On one helix of the target sits an aspartate with a strand beside it in which every second residue is also acidic. A binder that settles here has to answer a great deal of negative charge while still finding something greasy to hold.

The target is a DUF3194 domain-containing protein from Methanobrevibacter: MKVLKDLSEDDLVTISDFLSNEINREIGFISNPKEIIGMDVNVKVAFDDIDKRLDVDTDVDLDTDSLSNLGEDAIGEAVDRAYKKLDNFIDAHFKVDE

The starting binder is an antibody Fv, VH then VL: VH: QVQLQESGPGLVKPSQTLSLTCTVSGGSISDSDYYWSWIRQPPGKGLEWIGVIHSSGRTSYSPSLKSRVSISWDTSKNQFSLKLSSVTPADTAVYYCARTLKDDYGGAFAYWGQGTMVTVSS VL: QSALTQPPSVSGTPGQSVTISCAGANNDKKKIFSVSWYQQLPGTAPKLMIYKNNKRPSGIPDRFSGSKSGNTASLTISGLQAEDEADYYCASRASYNRLVFGTGTKLTVL

The predicted pose of the binder on its target:
């Protein structure tokens, strides 16, 4: 039975960077680089050391060319895949025995 | 087939912490394929999403409740819980726990508990 | 903060079709994500009727259908029956990790 370890500030930065990189990667799989004018991925993480929970808040500001067919549903699904990879990453590297 | 059941006190005094438990049977809260949520409904009003927890320990909360809400779990009892601090009569509602479809962040809650009424009153 | 806006009520007669709308905020660059729909009979928990805009879970009759166009999603109930009288809610993301329900619609079957 595994639970979150006590996360350091460096651990939070690692987790935040991991998710940001995975969101960029997953959106890259569904888009053409030429259709993306700009993309800002903002990830905020907070650790509750009493209940050992990791609160994650994500915002993606994606600016596309007017000819882009990249739809909101596809972007949402890409972010979902990134969250799945984050959860696997957390399970692999940030858990301890209870 | 998974089943969910809410439990906890039906009456909570203002300024106290509301604490509820969702007991899961026919499935595991440690299953990484699913997301587990609390949702509430004030009498005669609409549904309000409170937050979600995943087996990794990752959570997300409604911004309006974030400063007062905590969702956690107890794997030994196959349960997840809601704590809402500093309650007022505005927190009076039926509280539901729910589970998503597989890998669904889009809010497709396929399984719901029956709901439990919590009244906040002196 | 942004709820999805639904009409407060709709009505129809048995055998006809009704449509319930669900609209997001009309802001530049703001996206409406995949929508789910719930039926809530009096005194019961909500039941998932539609997910990912237009997909039905197993056991949901095909007279319930969903669509999304632009910033608006729709639930259509064809062949309206008395037991369809209920409250209906849409739900969608408010952001990439937050969810929001619509304001709710009471369907009355005349």

Residues are numbered sequentially along each chain. The helix aspartate is target D87, and the acidic strand runs from D55 to D63. In the starting model, three residues of the second VH loop meet D87: H54 packs against it, S56 hydrogen-bonds to it, and R58 forms a salt bridge with it. The structures and the effects on binding are all calculated from models, and no experiment has tested them.

The first candidate carries two changes, VH Y105->K and VL R93->H. Y105, in the third VH loop, packs against target D80. R93, in the third VL loop, forms a salt bridge with the same D80 and also contacts G76. The double mutation is predicted to compromise affinity for the target, so the start remains the best design so far. K105 still rests on D80, but H93 makes no steady contact. Histidine is mostly uncharged at neutral pH, so a lost charge pair with D80 is a plausible reason.

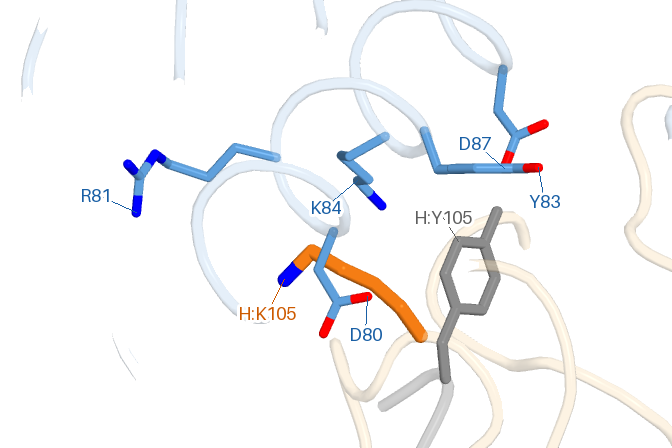
VH Y105->K near target D80, R81, Y83, K84 and D87, with the old side chain gray, the new one orange and target residues blue. These views use one predicted model apiece and draw its polar contacts as dashes; some don't hold up in repeat predictions, and the text doesn't count them.

The next candidate pairs VH H54->F with VL I32->G. H54 packs against D87, while I32, in the first VL loop, only grazes E72 and D73. What the pair produces, where the target is concerned, is tighter predicted binding, and both changes are carried forward. Neither new residue does much itself: F54 skims D87 and G32 skims E72 and G76. The clearer gain is next door, where VL K31 now forms a salt bridge with D59 and hydrogen-bonds to the backbone of V60. Glycine's small size may give K31 more room, though the two changes are not separated.

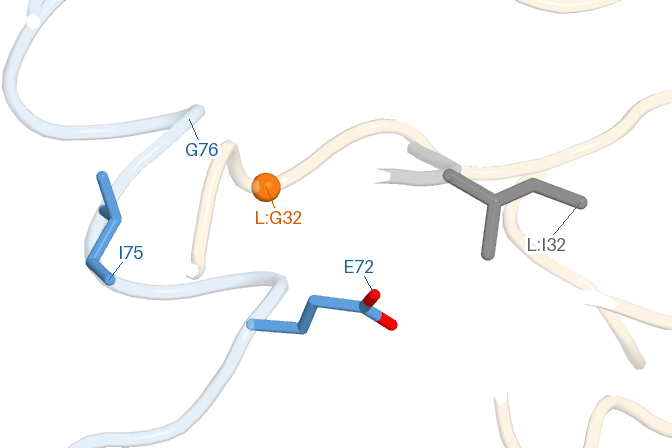
VL I32->G near target E72, I75 and G76, with the old binder laid onto the new pose.

The third candidate combines VH D104->Y with VL N97->T. D104 has no steady contact with the target; N97 hydrogen-bonds to Y83 and packs against it. This pair, when placed in the best design so far, is predicted to shift binding unfavorably, and it is dropped. T97 keeps its packing on Y83, but Y105 leaves D80 and K31 loses its contacts with D59 and V60. Those losses may explain the result, but which change causes them is unclear.

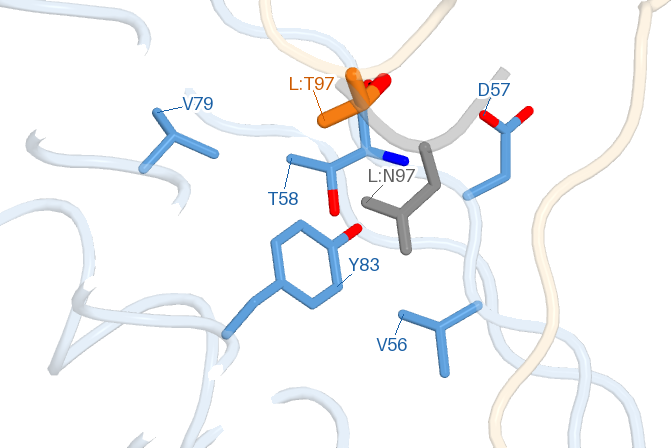
VL N97->T near target V56, D57, T58, V79 and Y83.

Next come VL K30->V and VL N97->F. K30, in the first VL loop, hydrogen-bonds to the backbone of L70 and packs against I75, and N97 again meets Y83. The double mutation is predicted to compromise affinity severely, so the best design so far stands. F97 still packs on Y83, but V30 touches nothing steadily, and K31 loses its salt bridges with D59 and D61. Valine can supply neither a charge nor a side-chain hydrogen bond, which probably hurts beside so many acids.

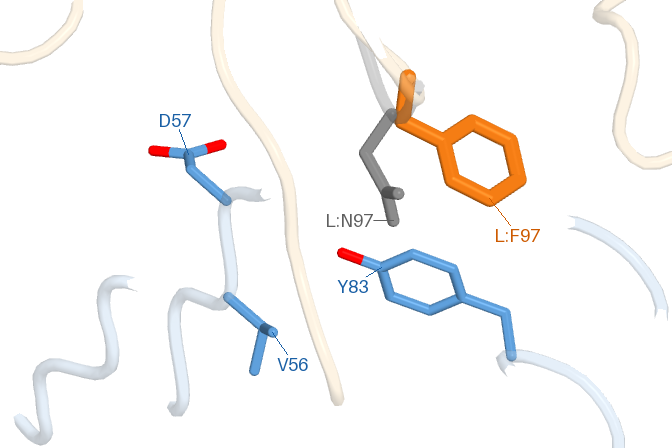
VL N97->F near target V56, D57 and Y83.

Another candidate joins VH Y61->D with VL Y96->Q. Y61, at the end of the second VH loop, packs against target R53; Y96, in the third VL loop, packs against T58, V60 and V79. What the two produce, where the target is concerned, is much weaker predicted binding, and neither is kept. Yet D61 forms a salt bridge with R53, and Q96 holds the old neighbors and adds Y83. Apart from one lost hydrogen bond from K31, the contacts do not explain so large a drop.

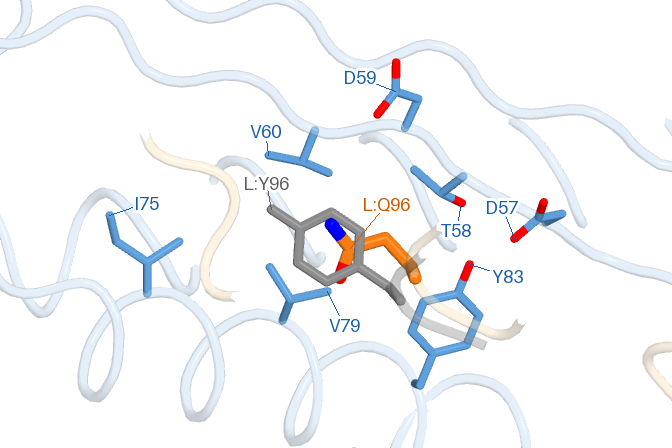
VL Y96->Q near target D57, T58, D59, V60, I75, V79 and Y83.

The next candidate has VH S56->I and VH Y61->M. S56 hydrogen-bonds to D87, packs against D87 and I90, and makes a backbone hydrogen bond to K95; Y61 packs against R53. The pair, when placed in the best design so far, is predicted to shift binding strongly in the unfavorable direction, and it is set aside. I56 packs on D87, I90 and K95 but makes no hydrogen bond, and M61 has only slight contact with R53 and D55. Isoleucine's side chain cannot hydrogen-bond to D87, a likely part of the cost.

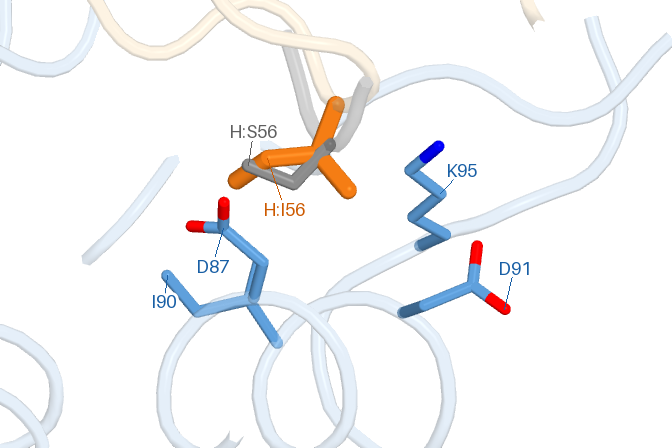
VH S56->I near target D87, I90, D91 and K95.

Three changes come together next: VH T100->S, VH Y105->G and VL L99->V. T100 and L99 have no steady target contact, while Y105 packs against D80 and Y83. The triple mutation is predicted to compromise affinity for the target, and the best design so far is unchanged. G105 reaches nothing, and VH D103 loses its salt bridge with K84. With no side chain at 105, a patch of the helix is probably left uncovered.

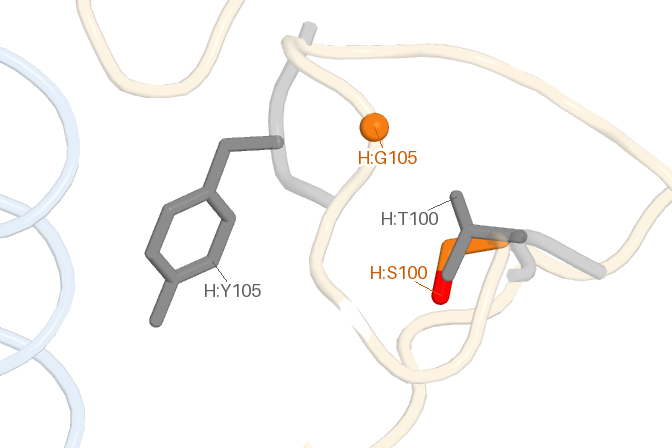
VH Y105->G and T100->S, with the old binder laid onto the new pose and no target residue close enough to draw.

VL N97->T returns in the following candidate, now with VL L99->V. N97 hydrogen-bonds to Y83 and packs on it; L99 touches nothing steadily. What this pair produces, where the target is concerned, is tighter predicted binding, and both changes are carried forward. T97 gives up the hydrogen bond but keeps the packing, and K30 gains packing on T64. These contacts hardly account for the gain, though they suggest that T97 was not what spoiled the earlier pairing with D104->Y.

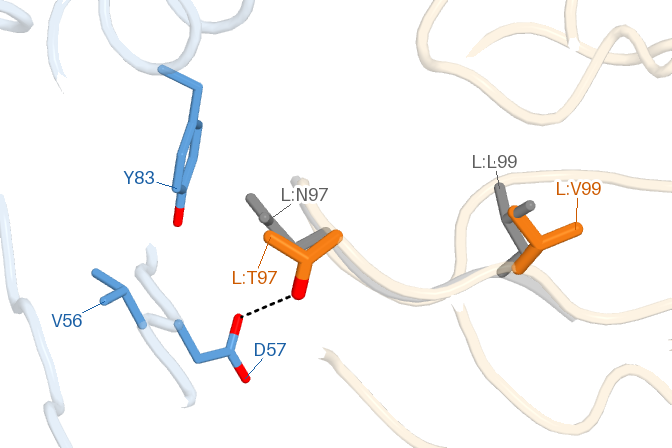
VL N97->T and L99->V near target V56, D57 and Y83.

The next candidate brings VH R58->H, VH D103->Q and VL K30->M. R58 forms a salt bridge with D87 and packs on L54, V56 and Y83; D103 pairs with K84; K30 pairs with D63 and packs on L62 and T64. The trio, when placed in the best design so far, is predicted to shift binding strongly in the unfavorable direction, and it is discarded. H58 keeps much of the packing and hydrogen-bonds to D87, Q103 moves to D80, and M30 touches nothing steadily. Three charge pairs disappear at once, a likely cause that cannot be divided among the changes.

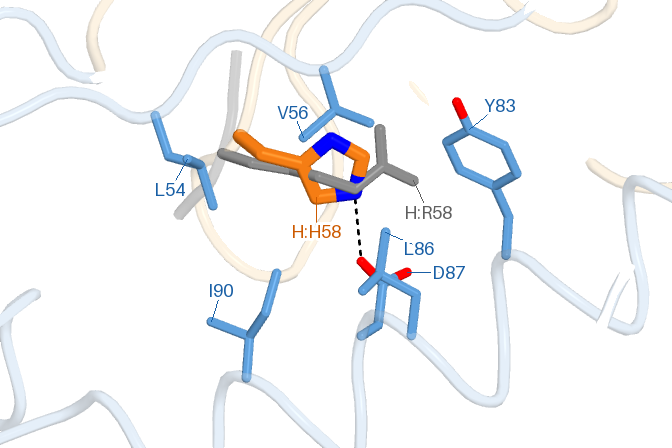
VH R58->H near target L54, V56, Y83, L86, D87 and I90.

VH S56->Q and VL N53->D form another candidate. S56 holds D87, I90 and K95 as before, and N53, in the second VL loop, lightly touches E72 and D73. The double mutation is predicted to compromise affinity severely, and the best design so far stays. The model gives no reliable placement for either new residue, so there are no contacts to interpret. An added acid at 53, beside two target acids, would be expected to repel them.

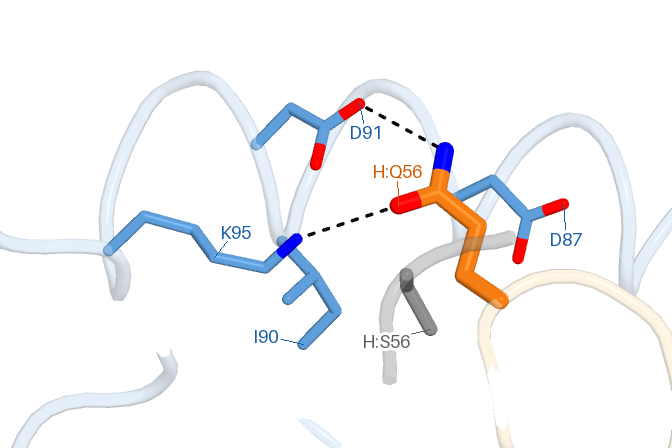
VH S56->Q near target D87, I90, D91 and K95.

Next are VH R58->E, VH Y61->N and VL R98->Y. R58 pairs with D87, Y61 packs on R53, and R98, in the third VL loop, forms a salt bridge with D57. What the three produce, where the target is concerned, is much weaker predicted binding, and none is kept. The binder shifts on the target; E58 lies close to D87, N61 barely meets D55, and Y98 hydrogen-bonds to D57. Repulsion between E58 and D87 is a natural suspect, though the other changes may contribute.

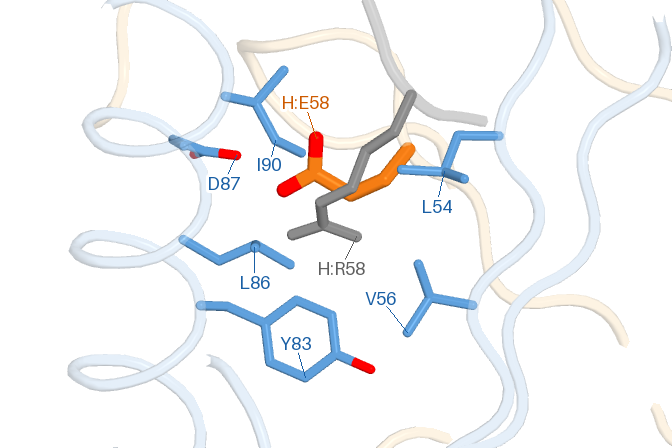
VH R58->E near target L54, V56, Y83, L86, D87 and I90.

The next candidate has VH S55->K and VL R93->N. S55 lies lightly against D87, D91 and K95, and R93 forms its salt bridge with D80. The pair, when placed in the best design so far, is predicted to shift binding strongly in the unfavorable direction, and it is rejected. K55 makes only slight contact with D91 and K95, and N93 has no steady contact. As with histidine at 93, the charge facing D80 is gone, which may be much of the reason.

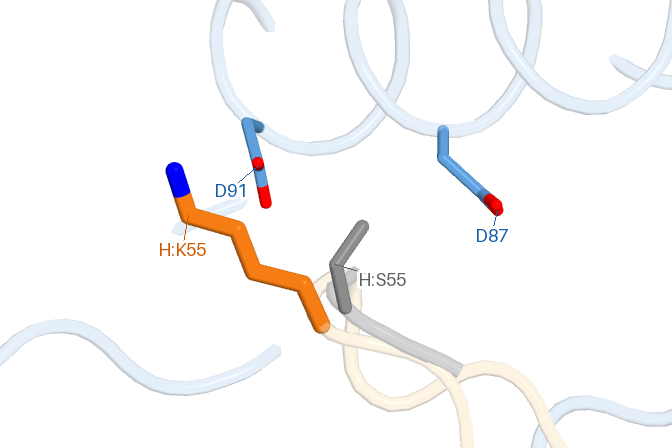
VH S55->K near target D87 and D91.

VH T59->R is then paired with VL Y96->F. T59 makes backbone-to-backbone hydrogen bonds with strand residue L54, and Y96 packs on T58, V60 and V79. The double mutation is predicted to compromise affinity severely, and the best design so far holds. The binder takes up a different pose: R59 now pairs through its backbone with T58, and F96 packs on L62, E72 and I75. With so much moving, the contacts cannot assign blame.

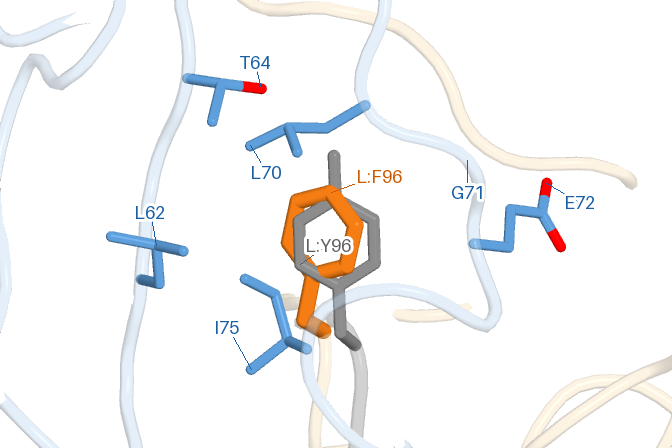
VL Y96->F near target L62, T64, L70, G71, E72 and I75, with the old binder laid onto the new pose.

VL Y96->F appears again, with VH S32->R and VH S56->D. S32, in the first VH loop, brushes K84 and N88, while S56 and Y96 have the contacts already described. What this trio produces, where the target is concerned, is much weaker predicted binding, and it is not kept. R32 gains a salt bridge with D87, but D56 packs on Y83 instead of bonding to D87, and the pose shifts, costing Y61 and K66 their contacts with R53 and D55. Like charges at D56 and D87 probably contribute.

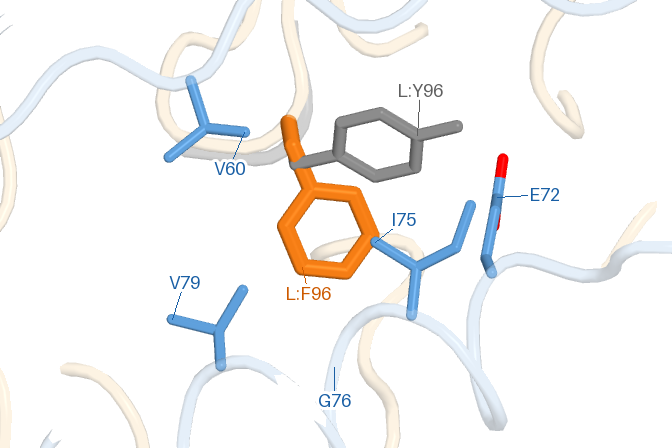
VL Y96->F near target V60, E72, I75, G76 and V79, with the old binder laid onto the new pose.

Another candidate carries VH Y35->L and VH S56->K. Y35, in the first VH loop, lightly touches Y83, and S56 sits between D87, I90 and K95. The pair, when placed in the best design so far, is predicted to shift binding strongly in the unfavorable direction, and it goes no further. Neither new residue can be placed with confidence, so the contacts offer no explanation.

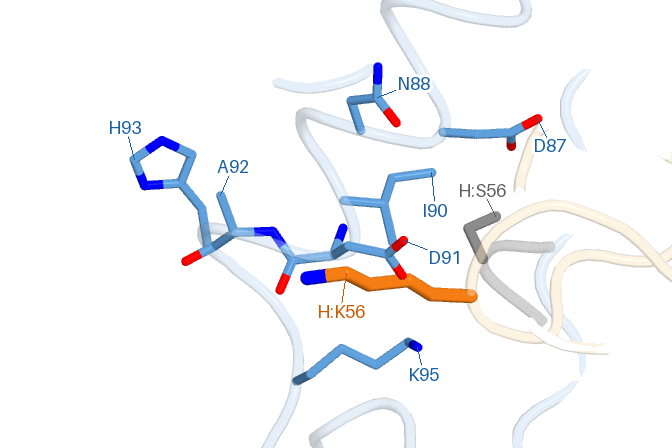
VH S56->K near target D87, N88, I90, D91, A92, H93 and K95, laid onto the earlier design's pose.

The next candidate changes three residues of the third VH loop: K102->F, Y105->G and G106->L. K102 and G106 have no steady contact, and Y105 packs on D80. The triple mutation is predicted to boost affinity for the target, and all three changes are carried forward. F102 packs across D80, R81 and K84, while G105 barely meets D80 and L106 touches nothing steadily. D103 loses its salt bridge with K84. The broad aromatic side chain at 102 may make up for the ring lost at 105.

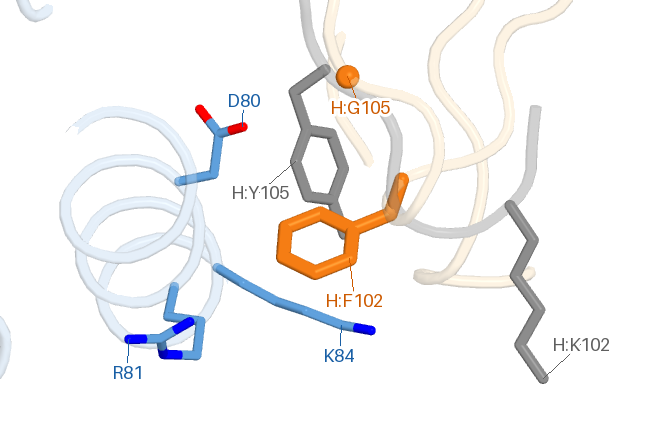
VH K102->F and Y105->G near target D80, R81 and K84, with the old binder laid onto the new pose.

This is the best design overall, with VH F54, F102, G105 and L106 and VL G32, T97 and V99; it is predicted to bind far more tightly than the start: VH: QVQLQESGPGLVKPSQTLSLTCTVSGGSISDSDYYWSWIRQPPGKGLEWIGVIFSSGRTSYSPSLKSRVSISWDTSKNQFSLKLSSVTPADTAVYYCARTLFDDGLGAFAYWGQGTMVTVSS VL: QSALTQPPSVSGTPGQSVTISCAGANNDKKKGFSVSWYQQLPGTAPKLMIYKNNKRPSGIPDRFSGSKSGNTASLTISGLQAEDEADYYCASRASYTRVVFGTGTKLTVL

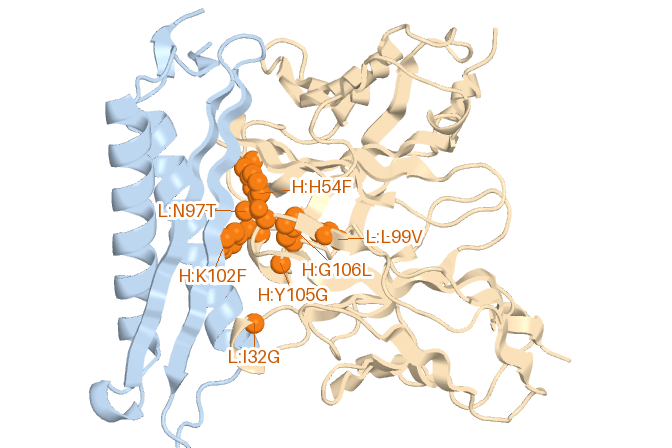
The whole final complex, target pale blue and binder pale orange, with side chains that differ from the start as orange spheres.

What the predictions favor at this site is positive charge around the acids, and a few well-placed packing residues. On VH, position 58 wants arginine: histidine and glutamate both come with large predicted losses. Position 56 wants a small serine facing D87, since isoleucine, glutamine, aspartate and lysine all accompany large losses. Position 61 seems to want tyrosine against R53. On VL, 93 favors arginine toward D80, 30 favors lysine, and 96 favors tyrosine, as even phenylalanine coincides with a changed pose. Most of these changes came with others, so each lesson is a tendency, not a proof.

Elsewhere there is more freedom. Threonine is accepted at VL 97, and glycine at VH 105 appears tolerable when phenylalanine at 102 covers the helix. Unaltered VL K31, K68 and R98 also pair with target acids in the final model. The things to avoid are new acids facing D87 or the E72 and D73 pair, the loss of positive charges that already have partners, and bulk at VH 56.